# Side-chain chemistry at a nanobody interface with a NifU family protein

A protein surface that mixes acids, bases and exposed backbone with nonpolar groups poses a difficult chemical problem. A binder must cover the nonpolar parts while repaying each polar group for the water it displaces. Here such a surface belonged to a bacterial SUF system NifU family Fe-S cluster assembly protein, and the binder was a nanobody of 119 residues. All structures, and all verdicts on how a change affected binding, came from computation rather than measurement.

Target sequence: MSDINELYKRSIFDHNRNPRNFHAMENASHSCDGYNPLCGDKVHIYVRLDGSDTVEDVSFTGSGCAIFKASASFMTSAIKGMTQVQARETVSKFLDMVTGSSDPEPEDKSMGKLSIFQGVREFPSRVKCATLAWHALTCALDKSTDGEKASSATPDSEARKDVVSTE

Starting nanobody: QVQLVESGGGLVQAGGTLKLSCAASGSTSGINIMAWYRQAPGKQRELVASINRKGTTYYADSVKGRFTISKDNAENTLYLRMNSLKPEDTAVYYCKALVRRGFYAYDYWGQGTQVTVSS

Modelled complex:
Amino acid sequence: MSDINELYKRSIFDHNRNPRNFHAMENASHSCDGYNPLCGDKVHIYVRLDGSDTVEDVSFTGSGCAIFKASASFMTSAIKGMTQVQARETVSKFLDMVTGSSDPEPEDKSMGKLSIFQGVREFPSRVKCATLAWHALTCALDKSTDGEKASSATPDSEARKDVVSTE
Amino acid sequence: QVQLVESGGGLVQAGGTLKLSCAASGSTSGINIMAWYRQAPGKQRELVASINRKGTTYYADSVKGRFTISKDNAENTLYLRMNSLKPEDTAVYYCKALVRRGFYAYDYWGQGTQVTVSS
Repeated sequence: MSDINELYKRSIFDHNRNPRNFHAMENASHSCDGYNPLCGDKVHIYVRLDGSDTVEDVSFTGSGCAIFKASASFMTSAIKGMTQVQARETVSKFLDMVTGSSDPEPEDKSMGKLSIFQGVREFPSRVKCATLAWHALTCALDKSTDGEKASSATPDSEARKDVVSTE
Repeated sequence: QVQLVESGGGLVQAGGTLKLSCAASGSTSGINIMAWYRQAPGKQRELVASINRKGTTYYADSVKGRFTISKDNAENTLYLRMNSLKPEDTAVYYCKALVRRGFYAYDYWGQGTQVTVSS
């Protein structure tokens, strides 16, 4: 009997039922939307970077499966207080872990409780659920809501450019 | 396991000055960022100012040049000096500490202190 499997399931259910940082953010400095057409998962990621390029606050809204919501909840709890560089490194490590692009590292402390998602790599359809919020975070950090690139000649039909898809 | 207690609120006339304090106690060694938020009736709680462990500060545009955030690491106390107060600054002011425990960070909140600015 594996007690680890029970804990893993309970943590995902807990974060699905009681998602952390689950709210919109007024005055976000960075944001991006994400959509997984296969599962119908939708996410809105909000980030406030302070003047030291540190994630002072991060939140999300949206709807989707338990794996998606738990992944977003764990992500926001993990990256609060990180610099943008540290957050991007964490994204890279998480994506490597769940896609199976490298052998598992024995260093569990580097990923903390996020290591519970490692088993997702055995289920390709679940990988998209687990990664959606992380791709949306990267999109948010790549863009600023503070009027960066204020070239207003940009066509209006591209008002949706803050949307990322995990197709 | 981190307790935050705000003090220093009160009634002040427009143009006046107040200094808020937030005493942190408990397991304070992991505090990463401290911040002041405020909430006016019928509005969402908003970030006013923050300070990280290195002393780097951030201010909302509505308070830049009027408010100063600072901290006393020896006493684990956060301060907000509010100058040139306006009726629009009327709100409950909350202290927040972002505490890192290993891989994850957690928010702790005080109960708030009322600031009322009369015209």

Residues are numbered sequentially along each chain, without an antibody numbering scheme. In the starting model, the nanobody's CDR3 loop lay against the target's helical Ser77, Ala78, Lys113 and Leu114 and the loop residue Lys80. The other end of the interface, formed by CDR1, CDR2 and the framework, met the target's strand residues Arg48, Asp50 and Glu56 and the turn at Ser52. Every change was made to the nanobody, and each design was compared with the best so far, called the working design.

## CDR3 and its flanking loops

The first design carried arginine in place of Tyr104, in CDR3, and was predicted to be much weaker as a binder. The tyrosine had rested against target Phe74, Ser77, Ala78 and Lys113, whereas the variant could not be placed reliably on the target. Arginine probably suffered from removing the ring while bringing a positive charge toward that lysine.

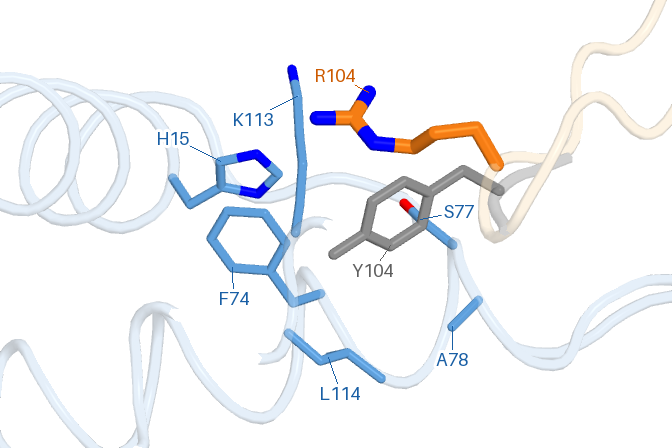
Arginine (orange) in place of Tyr104 (gray), with target residues in blue, including Phe74, Ser77, Ala78 and Lys113. Only one of the repeated predictions is pictured each time, with dashes for its possible hydrogen bonds; the text goes by what most predictions agree on, which may be fewer bonds.

Valine in place of Tyr58 in CDR2, together with asparagine in place of Ala105 in CDR3, left predicted affinity about the same. Valine kept the contact with target Asp50. Asparagine preserved alanine's backbone hydrogen bond to target Ser77 and added one to the backbone of Lys80. Meanwhile, target Glu56 lost its bonds to nanobody Tyr37 and Lys96 and gained one to Ser50. Gains and losses may have cancelled, and neither change was kept.

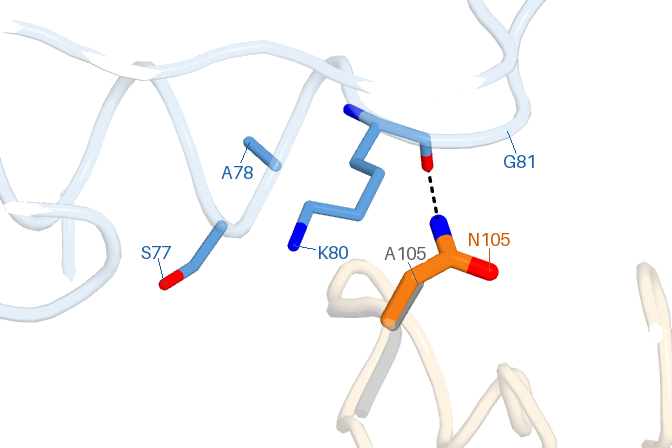
Asparagine in place of Ala105, near target Ser77, Ala78, Lys80 and Gly81.

The calculation strongly disfavored isoleucine in place of Phe103. This CDR3 ring had lain against target Ala78, Met111, Gly112 and Leu114, and without it no dependable complex emerged. Both side chains are hydrophobic, so shape was the likely difficulty: a branched chain cannot reproduce a broad, flat face.

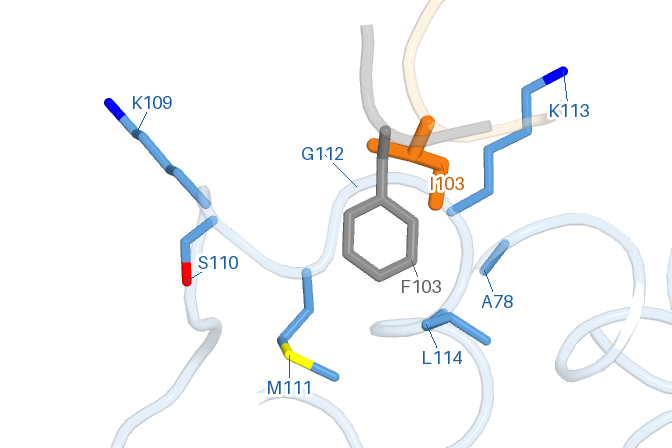
Isoleucine in place of Phe103, beside target Ala78, Met111, Gly112 and Leu114.

Phenylalanine in place of Leu98, earlier in CDR3, was predicted to be very harmful. Leucine had touched target Lys80, whose hydrocarbon stem offers a small nonpolar surface. The variant's position on the target was uncertain, but a larger, rigid ring may have found too little room there.

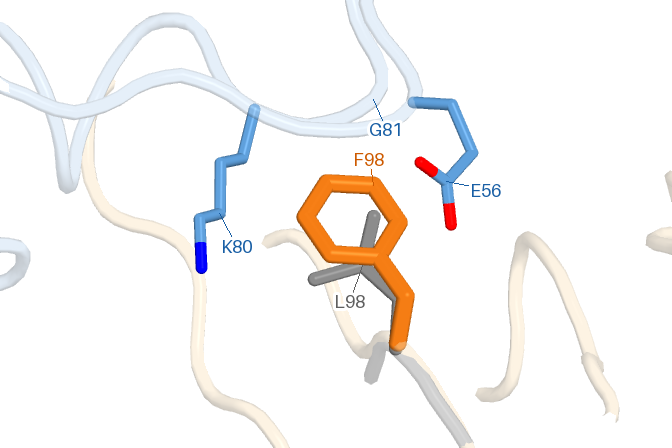
Phenylalanine in place of Leu98, overlaid on the working design near target Glu56, Lys80 and Gly81.

Combining serine in place of Thr56 in CDR2 with tyrosine in place of Phe103 was predicted to be harmless, though no improvement. Serine gave up threonine's contact with target Ser52. Tyrosine retained the phenylalanine's partners and also reached target Ser110, consistent with a preference for an aromatic ring at 103. The starting sequence remained the working design.

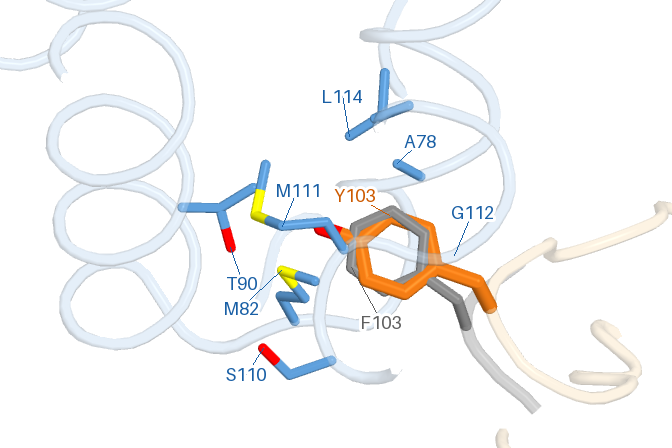
Tyrosine in place of Phe103, among target Ala78, Ser110, Met111, Gly112 and Leu114.

With arginine in place of Leu98, predicted affinity was far lower. No trustworthy arrangement replaced the leucine's contact with target Lys80. Charge repulsion may have contributed, but since neutral phenylalanine had fared as poorly, excess size was the simpler shared explanation.

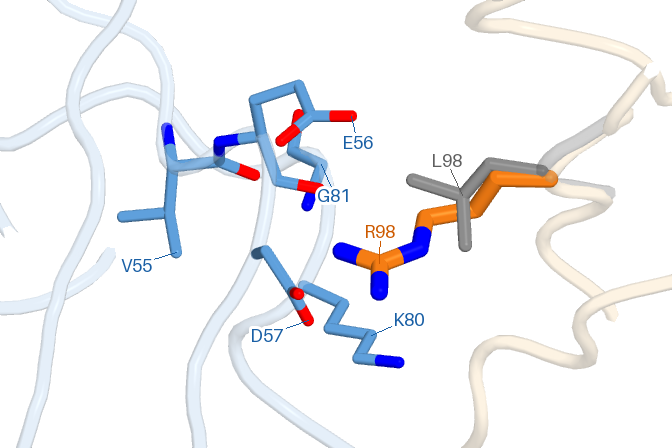
Arginine in place of Leu98, overlaid on the working design near target Glu56, Asp57 and Lys80.

Proline in place of Asn32, in CDR1, was expected to give a weaker binder. The asparagine had only grazed target Gly81, so its contacts did not explain the result, and the variant yielded no reliable model. Proline restricts the backbone and lacks an amide hydrogen, which might have disturbed the loop.

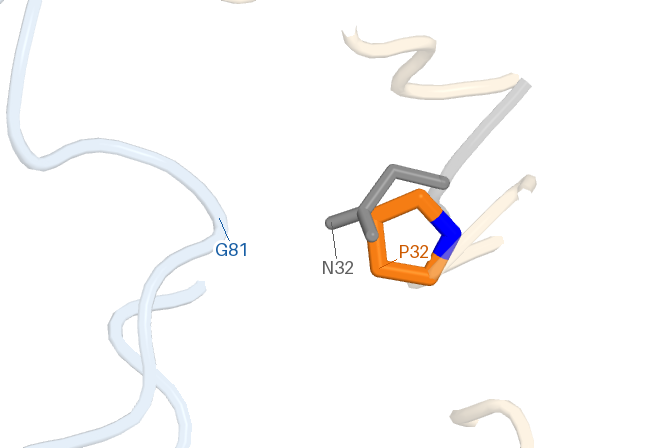
Proline in place of Asn32, next to target Gly81.

Asparagine in place of Ala105, this time alone, was disfavored by the calculation. Alanine had bonded to target Ser77 through its backbone and nestled against Lys80, while the variant settled into no convincing position. A larger side chain may have strained this close approach. The earlier neutral pairing suggested that valine at 58 had offset the cost, although valine was never examined alone.

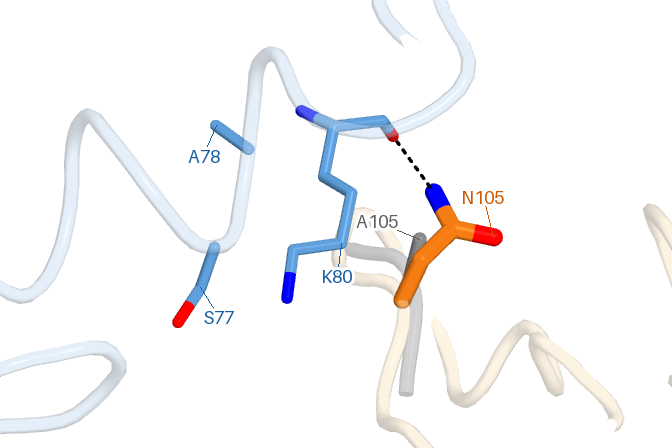
Asparagine in place of Ala105, with target Ser77, Ala78 and Lys80.

## The strands and the Lys80 loop

Asparagine in place of Tyr58 was predicted to be helpful, and this became the working design. Old and new side chains both lay against target Asp50, so the contacts offered no clear cause. A small amide might suit this charged strand better than a bulky ring.

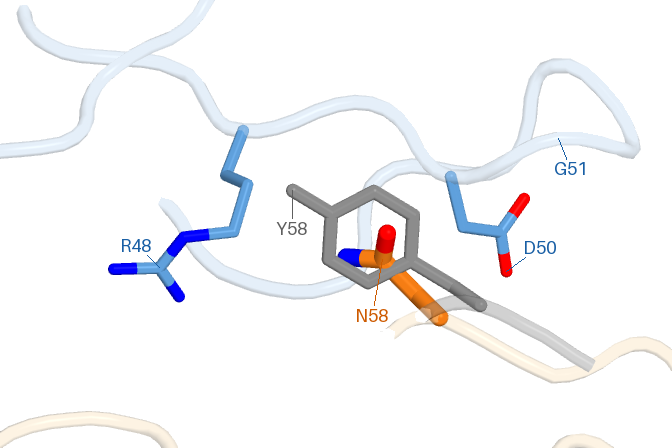
Asparagine in place of Tyr58, facing target Arg48, Asp50 and Gly51.

On this new background, phenylalanine in place of Leu98 again made predicted affinity much lower. The leucine's fit against target Lys80 gave way to an unresolved interface. The repetition suggested a local constraint that the change in CDR2 had not relieved.

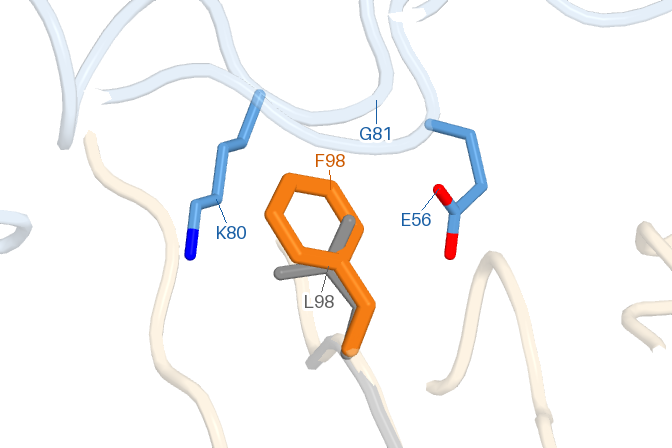
Phenylalanine in place of Leu98, overlaid on the working design beside target Glu56, Lys80 and Gly81.

Glutamine in place of Lys96 and leucine in place of Arg100, both in CDR3, were together strongly disfavored by the calculation. Lys96 had formed a salt bridge with target Glu56. Arg100 had hydrogen-bonded to the backbone of target Ala78 and Lys80 and touched Met82. Glutamine has no charge and leucine has no side-chain donor, so either loss could explain why no credible complex was found.

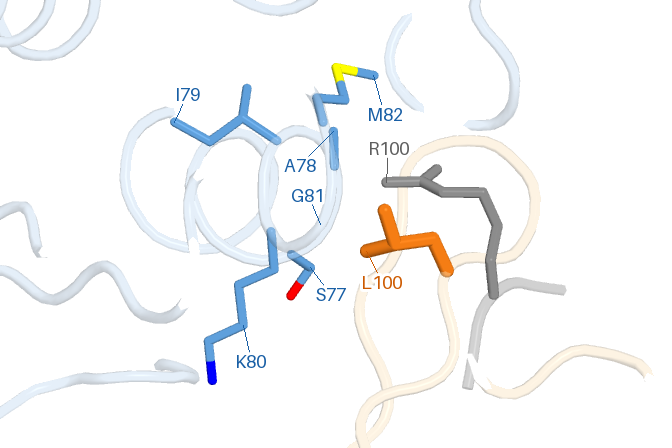
Leucine in place of Arg100, overlaid on the working design near target Ala78, Lys80 and Met82.

Glutamine in place of Asn58 was expected to make a stronger binder and was carried forward. The contact with target Asp50 persisted, and nearby nanobody Thr56 gained a hydrogen bond to target Ser52. The extra methylene may have let the amide lie more comfortably along the strand, allowing CDR2 to settle against the turn.

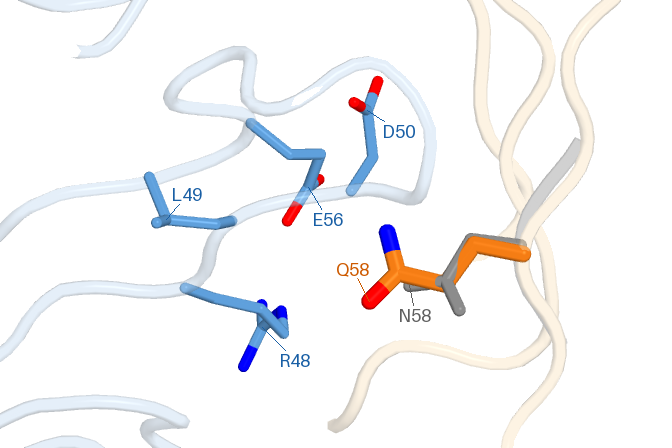
Glutamine in place of Asn58, with target Arg48, Leu49, Asp50 and Glu56.

Predicted affinity was lower with tryptophan in place of Thr56. The indole still covered target Gly51 and Ser52, but threonine's hydrogen bond to Ser52 disappeared. Added bulk apparently could not pay for that lost bond at a polar turn.

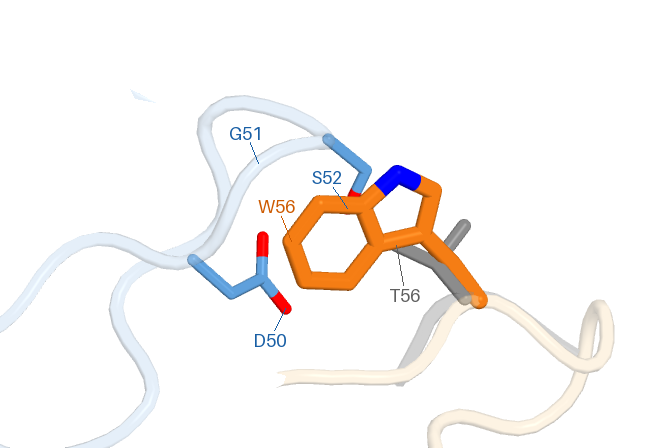
Tryptophan in place of Thr56, against target Asp50, Gly51 and Ser52.

## The helical patch and CDR2

Tyrosine in place of Phe103, combined with glutamate in place of Tyr104, was favored by the calculation, and both entered the working design. Glutamate surrendered the old ring's contacts with target Phe74, Ser77 and Ala78 and its backbone bonds to Lys113 and Leu114, but formed a salt bridge with Lys113. Tyr103 kept target Met111 and Leu114 while exchanging Ala78 and Gly112 for Met82 and Thr90. Nanobody Arg100 also gained contact with target Gly81 and Met82.

Charge complementarity would account for the contrast with arginine at 104. Neither change was isolated, however, so the benefit belonged to the pair.

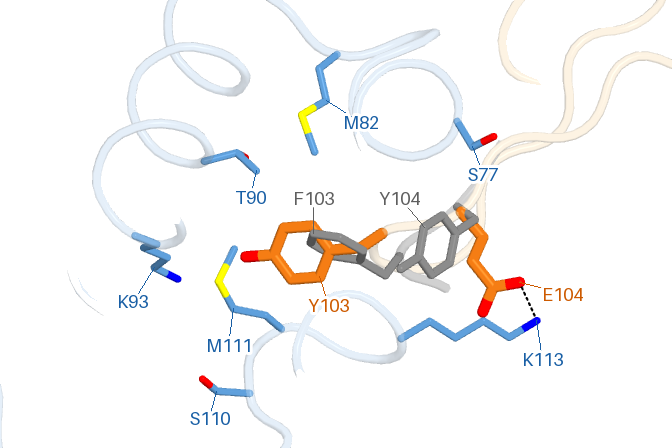
Tyrosine in place of Phe103 and glutamate in place of Tyr104, with target Met82, Thr90, Met111 and Lys113.

Restoring tyrosine in place of Gln58 and phenylalanine in place of Tyr103 was predicted to be very harmful. Phenylalanine retained its predecessor's contacts and added target Ala78. Tyr58 kept target Asp50 but traded Arg48 for Gly51, while hydrogen bonds from nanobody Asn52 to target Asp50 and from Thr56 to target Ser52 were lost. This pattern, with the earlier results at 58, pointed toward CDR2, although the missing hydroxyl at 103 could also have mattered.

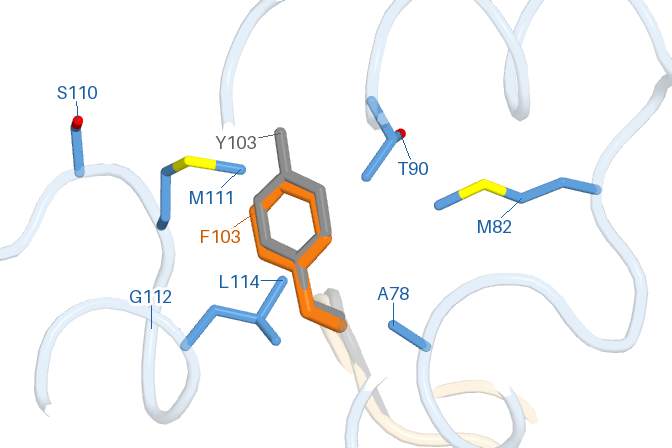
Phenylalanine in place of Tyr103, among target Ala78, Met82, Thr90, Met111 and Leu114.

Histidine in place of Ser50 and tyrosine in place of Thr56, both in CDR2, left predicted affinity essentially unchanged and were not adopted. Where serine had scarcely reached target Glu56, histidine lay against it and hydrogen-bonded to target Asp50. Tyr56 exchanged the bond to target Ser52 for one to the backbone of Gly51. Nanobody Gln58 also bonded to that backbone but left target Arg48, and Asn52 lost its bonds to target Asp50 and Ser52. One polar network seemed to have replaced another of similar worth.

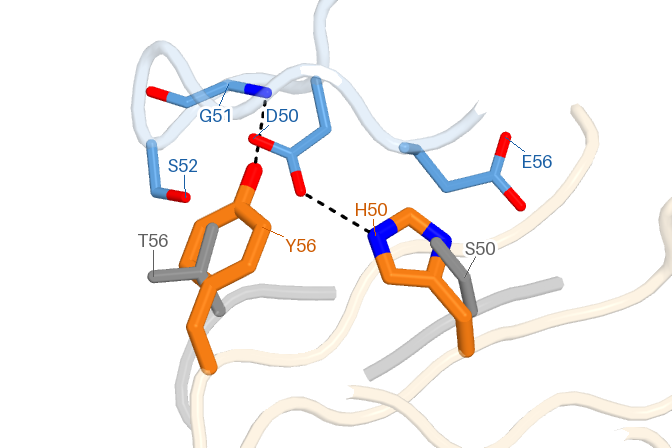
Tyrosine in place of Thr56 and histidine in place of Ser50, near target Asp50, Gly51, Ser52 and Glu56.

## The preferred interface

The best design overall carried glutamine in place of Tyr58, tyrosine in place of Phe103 and glutamate in place of Tyr104. It was expected to be a much stronger binder than the starting nanobody, and its interface was modelled with confidence.

Final nanobody: QVQLVESGGGLVQAGGTLKLSCAASGSTSGINIMAWYRQAPGKQRELVASINRKGTTQYADSVKGRFTISKDNAENTLYLRMNSLKPEDTAVYYCKALVRRGYEAYDYWGQGTQVTVSS

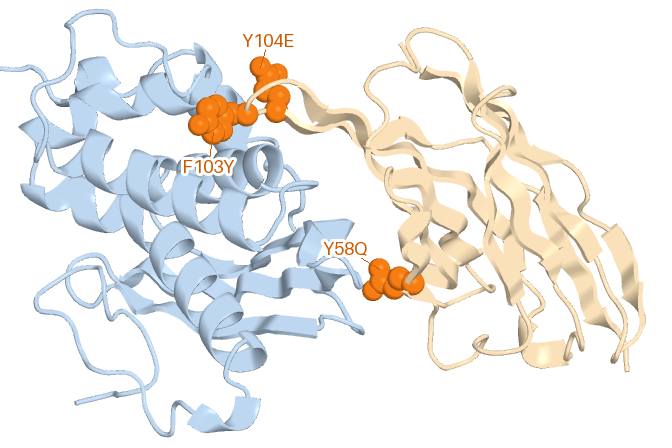
The whole final complex, with the target pale blue, the nanobody pale orange and the changed side chains as orange spheres.

At the helical patch, the predictions favored an aromatic ring at nanobody position 103, against target Met111 and Leu114, best of all as tyrosine paired with glutamate at 104 facing target Lys113. Around target Ser77 and Lys80, they favored keeping the compact Ala105 and Leu98. They also supported retaining Lys96 as a partner for target Glu56 and Arg100 as a donor to the target backbone, although these were only changed together.

Along the strands, the calculation preferred an amide at 58, especially glutamine, beside target Arg48 and Asp50, with nanobody Asn52 and Thr56 supplying hydrogen bonds around the turn. It disfavored arginine at 104, isoleucine at 103, larger side chains at 98, asparagine alone at 105, proline at 32 and tryptophan at 56. Across this site, the predictions favored matched shape, charge and hydrogen bonding over added bulk.